Interviewer: What surface does this minibinder cover on its target, the bacterial abasic site processing protein?

The target sequence is: MCTRYALEKDLPELKDIIDAASRSRLVQKFIDTHARPFITYGEIRPTDIVSVLAPNPKGERCAYPMQWGFLSKDNKRTLFNARMETAGVKPTFKDAWKSHRCIIPASYYYEWQHFKSPDGKEKTGDKFAIQPAGLTVTWLCGLYRIEDGYPVFVVLTKDPTKELSKIHDRMPLILPTDKIDDWISPSSDPEEIARYALEDMVIEKAES

The 69-residue starting binder is: MFSLSHLSVEELMELSLAAKEKVGGGSPSFFQEVLEEFIRDSRAAGRKTVSTESFAEYYREKLEEARRQ

Predicted starting complex, target first:
């Protein structure tokens, strides 16, 4: 389950995006309403308020604060991921899949090794930091919507590569830099853009 | 007032907050579903724009309909 990522200070492009979102009028409204800080750097967890890219009224990419998680239909659970294979047809995700796509800038994401012991029980192993080879920013794909007047997001997942399947049974949908504007454009076909998903990853063991 | 082709975060927030202020009520999931339905219905009707007033009236009608059931 893709539920953790990192924001490192020493990436200039990421810094510019975070700084732009920090100046948003929405940041102060989020803090006042939710009693939660806007998180700029460090390890990002579900329910955090962070910088996310989505189109402005002119259709240009813009940085907004958004909270991680969709409220489930029965209001009893929070959903942090959506499977790209079914997002276009699931009631919770289908309108956002069509019209409200976003990009979550990250340095890298974390995943814990997930395996079955000889007796068939599920086990959690080592923590890994994972990022696409040759890029300084990891562009995670997501969906957003408005809940109680404020934007929220989920991270899209797909089937892992053979290498990543040794760690976990899902990976985030990650795009090359030159596809992120196409991804967030409501006029684009998300299935077409998703075919550019990056799969060549650098995988490093991390501290828990 | 807002273009349906490019409903931004700001515009979606403005629609949502105005309806909550003018009408209120309903659960968070009900409100979210009505907002999505409003956008779909407006596009299906061939509208190019929507306003805070049009969504607030739509939401009021949906909320009253739900309470009668």
């Amino acid at each position: 389950m893709c539920t953790r990522y990192a924001l490192e200070k020493d990436l200039p492009e990421l810094k510019d995006i975070i700084d732009a979102a920090s100046r948003s009028r929405l940041v102060q409204k989020f803090i006042d309403t939710h009693a939660r800080p806007f998180i700029t750097y460090g390890e990002i967890r579900p329910t955090d308020i962070v910088s996310v890219l989505a189109p402005n009224p002119k259709g240009e990419r813009c940085a907004y604060p958004m909270q991680w998680g969709f409220l489930s239909k029965d209001n009893k659970r929070t959903l942090f991921n959506a499977r790209m294979e079914t997002a276009g047809v699931k009631p919770t995700f289908k309108d956002a899949w069509k019209s409200h796509r976003c990009i979550i800038p990250a340095s890298y994401y974390y995943e814990w090794q997930h395996f079955k012991s000889p007796d068939g029980k599920e086990k959690t192993g080592d923590k890994f930091a994972i990022q696409p080879a040759g890029l300084t920013v990891t562009w995670l794909c997501g969906l957003y919507r408005i809940e109680d007047g404020y934007p929220v997001f989920v991270v899209l997942t797909k089937d892992p590569t053979k290498e990543l399947s040794k760690i976990h049974d899902r990976m985030p949908l990650i795009l090359p830099t030159d596809k992120i504007d196409d991804w967030i454009s409501p006029s684009s076909d998300p299935e077409e853009i998703a075919r550019y998903a990056l799969e060549d990853m650098v995988i490093e063991k991390a501290e828990s | 007032m807002f273009s349906l082709s490019h409903l931004s975060v700001e515009e979606l927030m403005e629609l949502s907050l105005a309806a909550k202020e003018k009408v209120g009520g309903g659960s968070p999931s009900f409100f979210q579903e009505v907002l999505e339905e409003f956008i779909r219905d407006s596009r299906a009707a061939g509208r190019k724009t929507v306003s805070t007033e049009s969504f607030a009236e739509y939401y009021r009608e949906k909320l009253e309909e739900a309470r009668r059931q």

Designer: It covers a patch of strands and loops where hydrophobic and charged side chains mix, using two helices and a loop near its N-terminus. All the structures and binding outcomes here are computed predictions, not laboratory measurements.

Interviewer: The start is our first running best. With E to M at position 10 of the binder, does binding drop?

Designer: Yes, predicted binding drops. E10, in the first helix, rests against target P57 and Y64 and hydrogen bonds to the tyrosine. Methionine keeps only the packing on Y64, and binder S16 loses its hydrogen bond to the target too. The glutamate's polar end seems to matter.

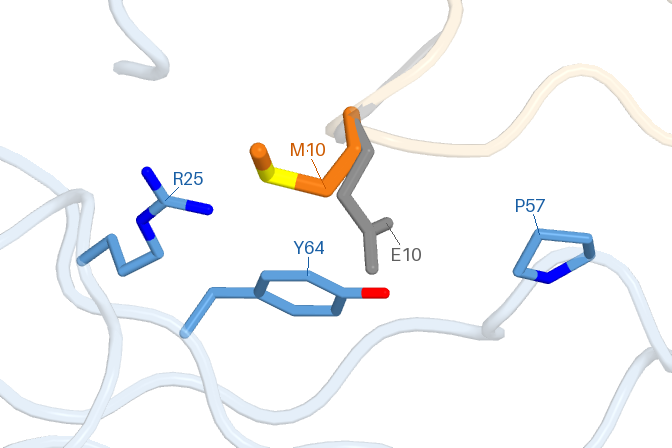
E to M at position 10, with the old side chain gray, the new one orange, and target R25, P57 and Y64 blue. Here and below, any dashes link polar atoms that lie close in one sampled model; some don't hold up in repeat predictions, and the text doesn't count them.

Interviewer: How does K to Y at position 20 affect the favorability of binding?

Designer: It is predicted to go down. K20, in the first helix, forms a salt bridge with target D148. Tyrosine cannot be placed reliably, but it has no positive charge to pair with that aspartate, which may explain the loss.

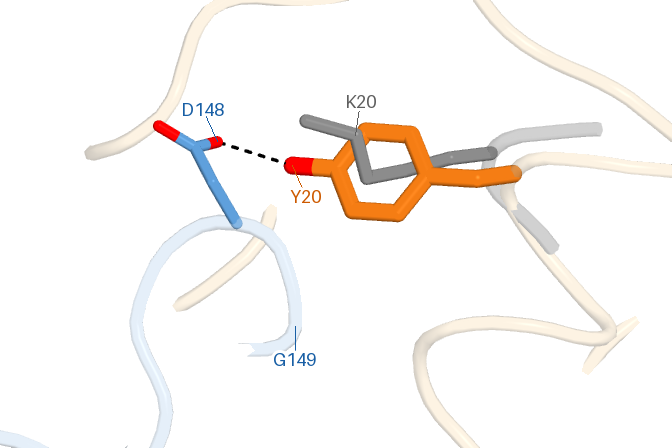
K to Y at position 20, with target D148 and G149.

Interviewer: Does a variant with H to W at position 6 and L to N at position 12 outperform the running best?

Designer: No, it is expected to underperform. H6, in the binder's opening loop, touches target P186, while L12 in the first helix lies against target H100 and I146. The placement of both new side chains is uncertain. Tryptophan may be too bulky or asparagine too polar, but their effects cannot be separated.

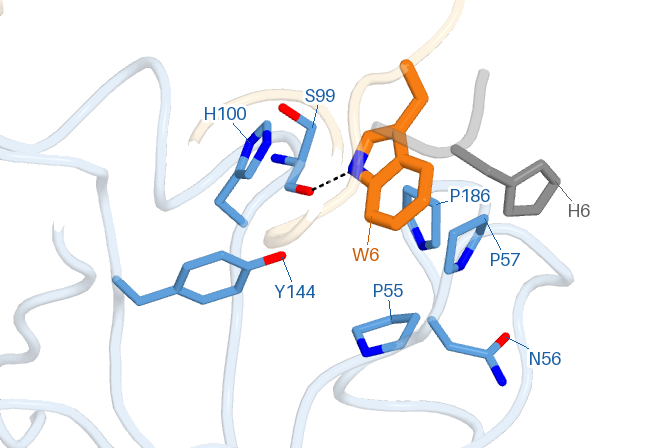
H to W at position 6, with target residues including P55, N56, P57 and P186.

Interviewer: Is S to A at position 16 affinity-enhancing, affinity-reducing or neutral?

Designer: Affinity-reducing, by prediction. S16, in the first helix, hydrogen bonds to the backbone of target G149. Alanine lacks the hydroxyl and only grazes target I146 and G149, so it probably gives up a bond for little packing in return. Binder P28 also loses contact with target D148.

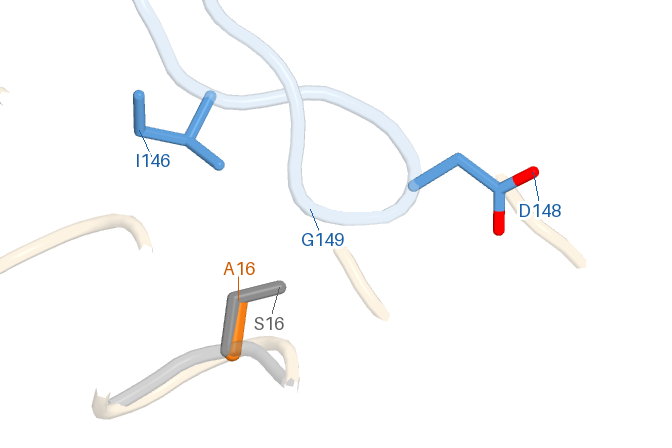
S to A at position 16, with target I146, D148 and G149.

Interviewer: What is the expected outcome of R to W at position 40?

Designer: Binding is likely impaired relative to the running best. R40, in the second helix, makes a salt bridge with target D95. Tryptophan is large but uncharged and finds no lasting contact, and the hydrogen bond from binder S16 disappears as well.

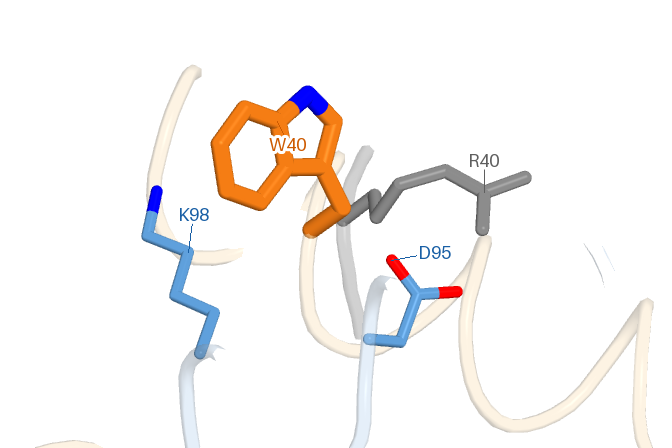
R to W at position 40, with target D95 and K98.

Interviewer: Judge K to E at position 20. Does binding drop?

Designer: Yes, it is computed to drop. The salt bridge with target D148 gives way to two negative charges close together, which presumably repel. Binder S16 also loses its hydrogen bond, and binder P28 its contact with that aspartate.

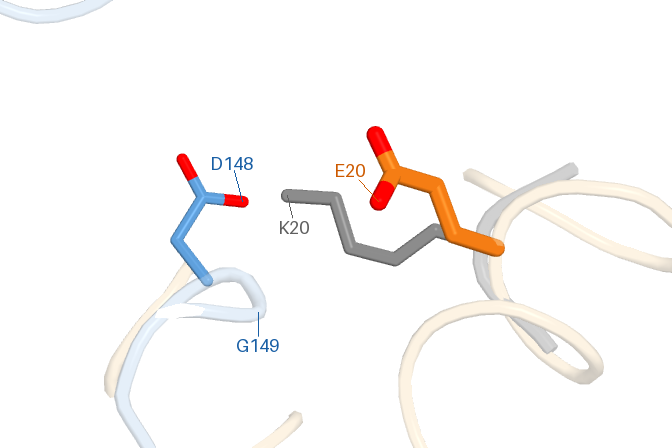
K to E at position 20, with target D148 and G149.

Interviewer: What happens to binding favorability with L to M at position 12 and K to D at position 20?

Designer: It falls in the prediction. Methionine keeps leucine's contacts with target H100 and I146 and adds Y144. Aspartate has no stable partner, and binder S29 lets go of target K73. The missing salt bridge is a reasonable suspect, given the other replacements at position 20, but methionine's own effect is unknown.

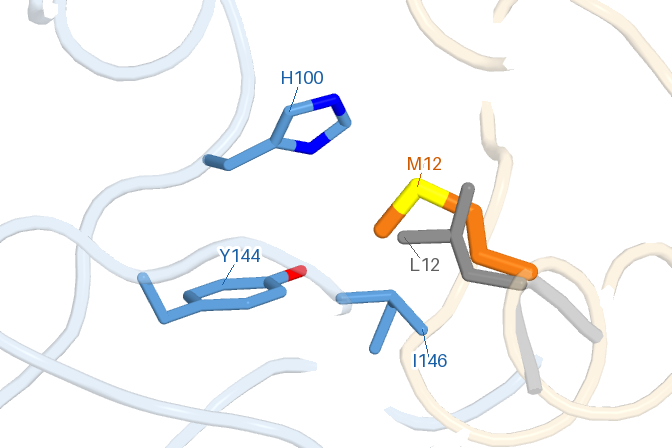
L to M at position 12, with target H100, Y144 and I146.

Interviewer: Does S to Y at position 29 outperform the running best?

Designer: No, they are predicted to perform alike, so serine stays. S29, in the second helix, touches target K73 and hydrogen bonds to its backbone and to target N75. Tyrosine instead lies against target S72 and K73. Packing apparently makes up for those bonds.

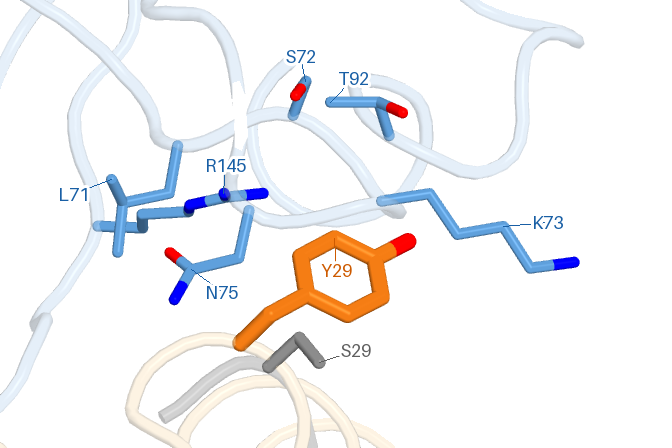
S to Y at position 29, with target residues including S72, K73 and N75.

Interviewer: How would you categorize P to D at position 28?

Designer: As affinity-reducing in the prediction. P28, in the second helix, sits against target L71 and D148. Where the aspartate would settle is unclear, but a negative charge is plausibly a poor match for both a leucine and another aspartate.

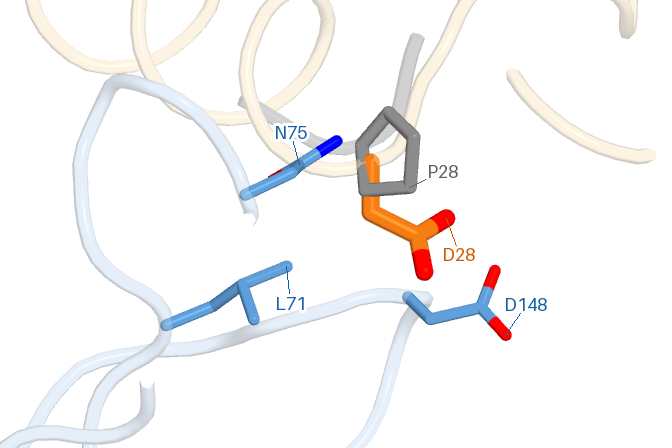
P to D at position 28, with target L71, N75 and D148.

Interviewer: What should we expect from S to I at position 29?

Designer: Binding is expected to improve, and this variant becomes the running best. Isoleucine gives up serine's hydrogen bonds to target K73 and N75 and leans on target L71. Covering that leucine with a branched hydrophobic group may be worth more than polar bonds that compete with water.

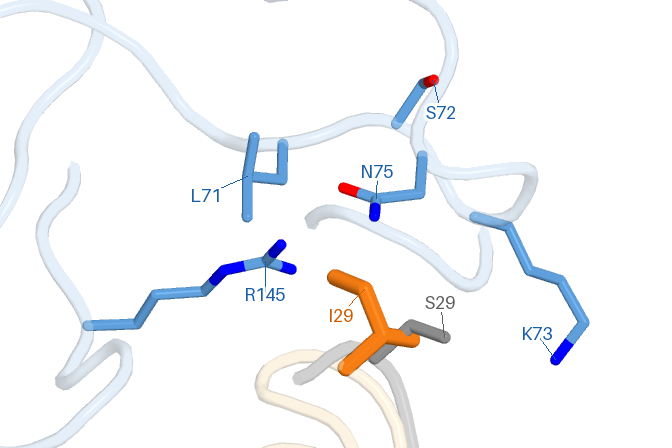
S to I at position 29, with target residues including L71, K73 and N75.

Interviewer: With I29 in place, take S to A at position 5 and Q to T at position 32. Does binding drop?

Designer: No, predicted binding climbs, and both replacements carry forward. Position 5, in the opening loop, has no persistent target contact either way. In the second helix, Q32 touches target R145, whereas threonine touches both R145 and E147. Binder E36 trades its packing against target D95 for a salt bridge with R145, binder I29 reaches target K73, and binder E11 eases off target P57. The changes around position 32 offer a plausible explanation, but neither replacement can be credited alone.

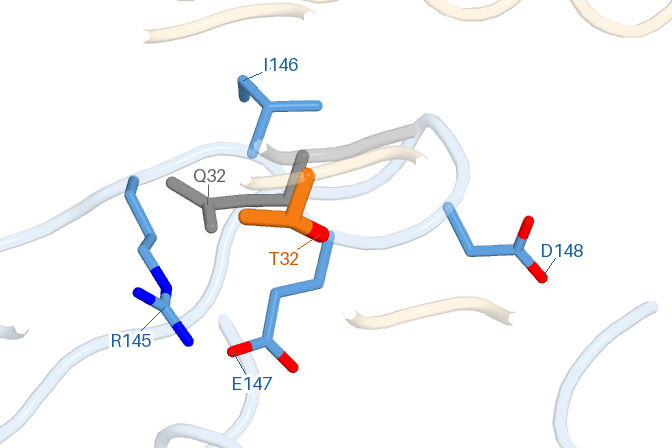
Q to T at position 32, with target R145, I146, E147 and D148.

Interviewer: How is binding favorability affected by T to H at position 32 with E to D at position 36?

Designer: It goes down sharply in the prediction. Histidine hydrogen bonds to target R145 but loses threonine's contact with E147. One helical turn along, the shorter aspartate lacks the salt bridge to R145 yet stays near the negative charge of target D95. Repulsion without that compensating attraction could be costly, though either replacement may be responsible. New contacts from binder M13 and F30 evidently do not make up the difference.

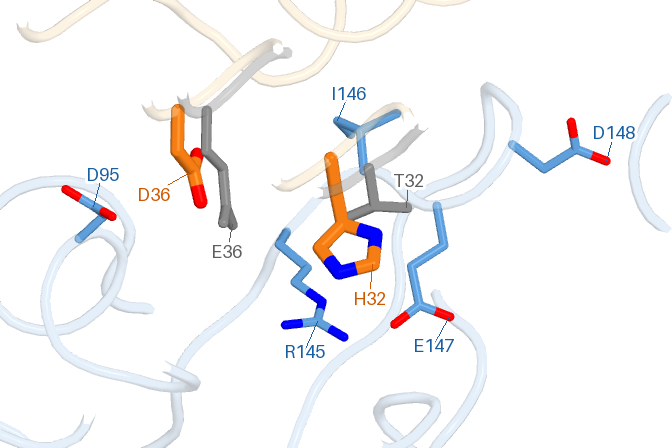
T to H at position 32 and E to D at position 36, with target residues including D95, R145 and E147.

Interviewer: Does R to V at position 40 outperform the running best?

Designer: No, it is modeled to underperform. Valine only brushes target D95, where arginine forms a salt bridge. With both a large and a small hydrophobic residue falling short here, the long, positively charged side chain looks important.

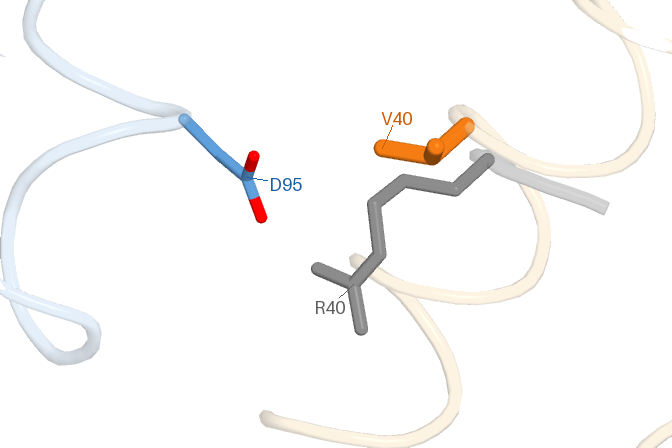
R to V at position 40, with target D95.

Interviewer: Which category fits E to K at position 11?

Designer: It is predicted to be affinity-reducing. E11, in the first helix, hardly reaches target P57, and lysine has no settled contact, so the local contacts explain little. The effect may be indirect: binder H6 loses its packing against target P55 and P186, and binder R40 comes near the like charge of target K94.

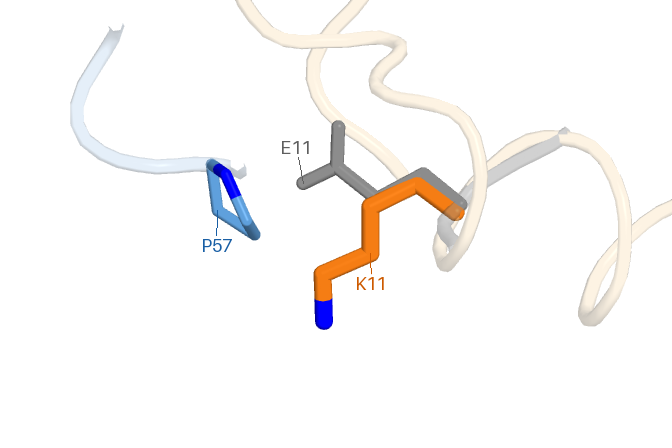
E to K at position 11, with target P57.

Interviewer: What is the expected result of S to V at position 16?

Designer: Binding is likely comparable to the running best, which keeps its serine. Valine cannot hydrogen bond to the backbone of target G149 through its side chain, but it fits against G149 and I146. Elsewhere, binder K20 gains a hydrogen bond to the backbone of target D148, while binder E36 loses its salt bridge. Unlike alanine, valine may be large enough to repay the missing hydroxyl with packing.

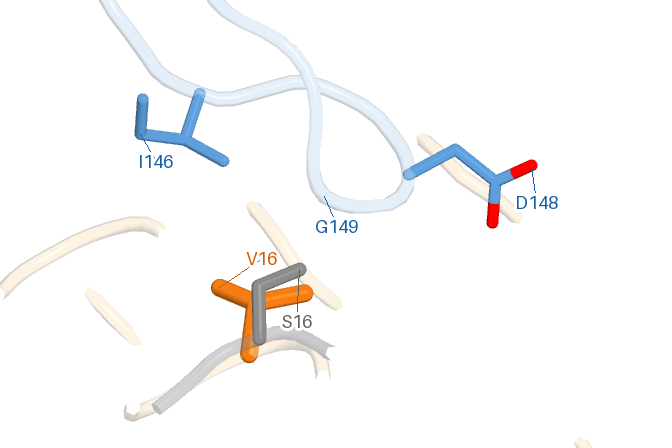
S to V at position 16, with target I146, D148 and G149.

Interviewer: Judge M to E at position 13. Does binding drop?

Designer: Yes, computed binding drops steeply. M13, in the first helix, nestles against target L26, Y150 and P151. Glutamate keeps only L26 of these, although it gains a salt bridge with target K29. Binder S16 and L17 also lose their hold on target G149. Putting a charge on this hydrophobic patch probably costs much more than the salt bridge returns.

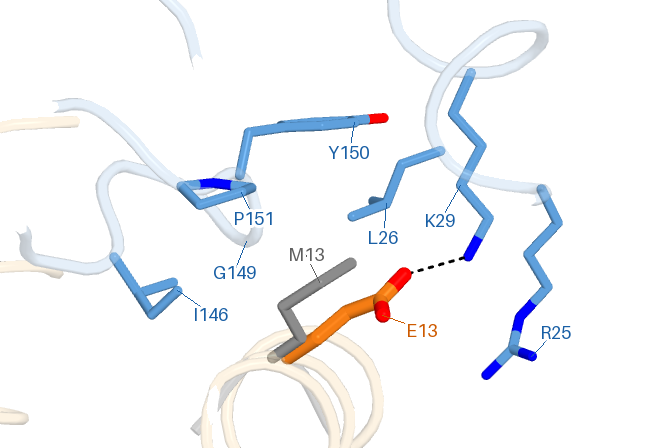
M to E at position 13, with target residues including L26, K29, Y150 and P151.

Interviewer: How does F to L at position 31 affect the favorability of binding?

Designer: It is predicted to go up, making this the running best. Both side chains, in the second helix, merely skim target D148, so direct contact does not explain the gain. Elsewhere, binder E14 meets target L26, binder E21 forms a salt bridge with target K29, and binder P28 touches target D148. Binder M13 and I29 lose contact with target Y150 and K73, respectively. The smaller leucine may let the helices settle differently.

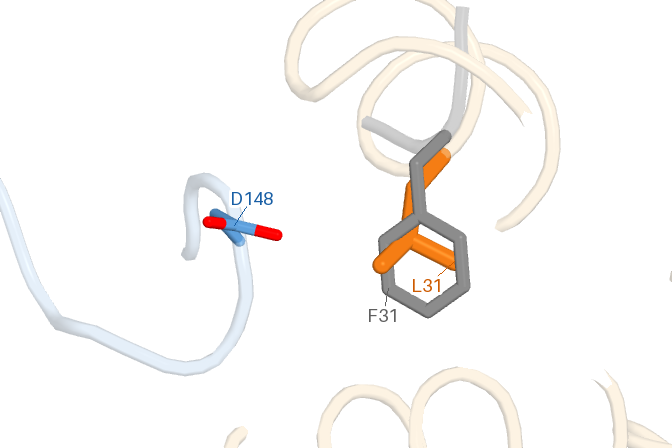
F to L at position 31, with target D148.

Interviewer: Which design is best overall?

Designer: That variant, which is predicted to bind far better than the start, with a confidently modeled interface. It carries S to A at position 5, S to I at position 29, F to L at position 31 and Q to T at position 32.

Its sequence is: MFSLAHLSVEELMELSLAAKEKVGGGSPIFLTEVLEEFIRDSRAAGRKTVSTESFAEYYREKLEEARRQ

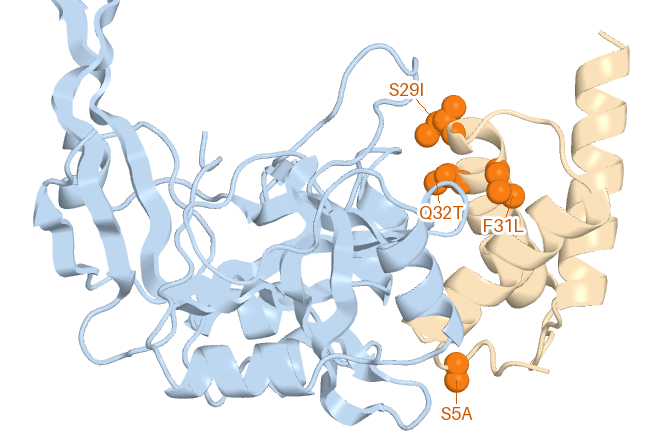
The final complex, with the target pale blue, the binder pale orange, and side chains that differ from the start as orange spheres.

Interviewer: So what does this target want from a binder?

Designer: On the first helix, the predictions favor a hydrophobic M13 against target L26 and P151, a hydrogen-bonding E10 at target Y64, and a positive K20 beside target D148. Position 16 accepts either serine's hydrogen bond or valine's packing. H6 and L12 are worth keeping, though the evidence comes only from paired replacements.

On the second helix, they favor proline at 28, an aliphatic isoleucine at 29, leucine over phenylalanine at 31, and a positive R40 for target D95. Neither I29 nor L31 is a firm contact in the final complex, so their benefit may be indirect. T32, favored together with A5, sits against target R145 and E147, with E36 long enough to reach that arginine.

The predictions argue most strongly against glutamate at 13 and against histidine at 32 combined with aspartate at 36. They also disfavor removing the positive charge at 20 or 40, and placing methionine at 10, lysine at 11, alanine at 16 or aspartate at 28.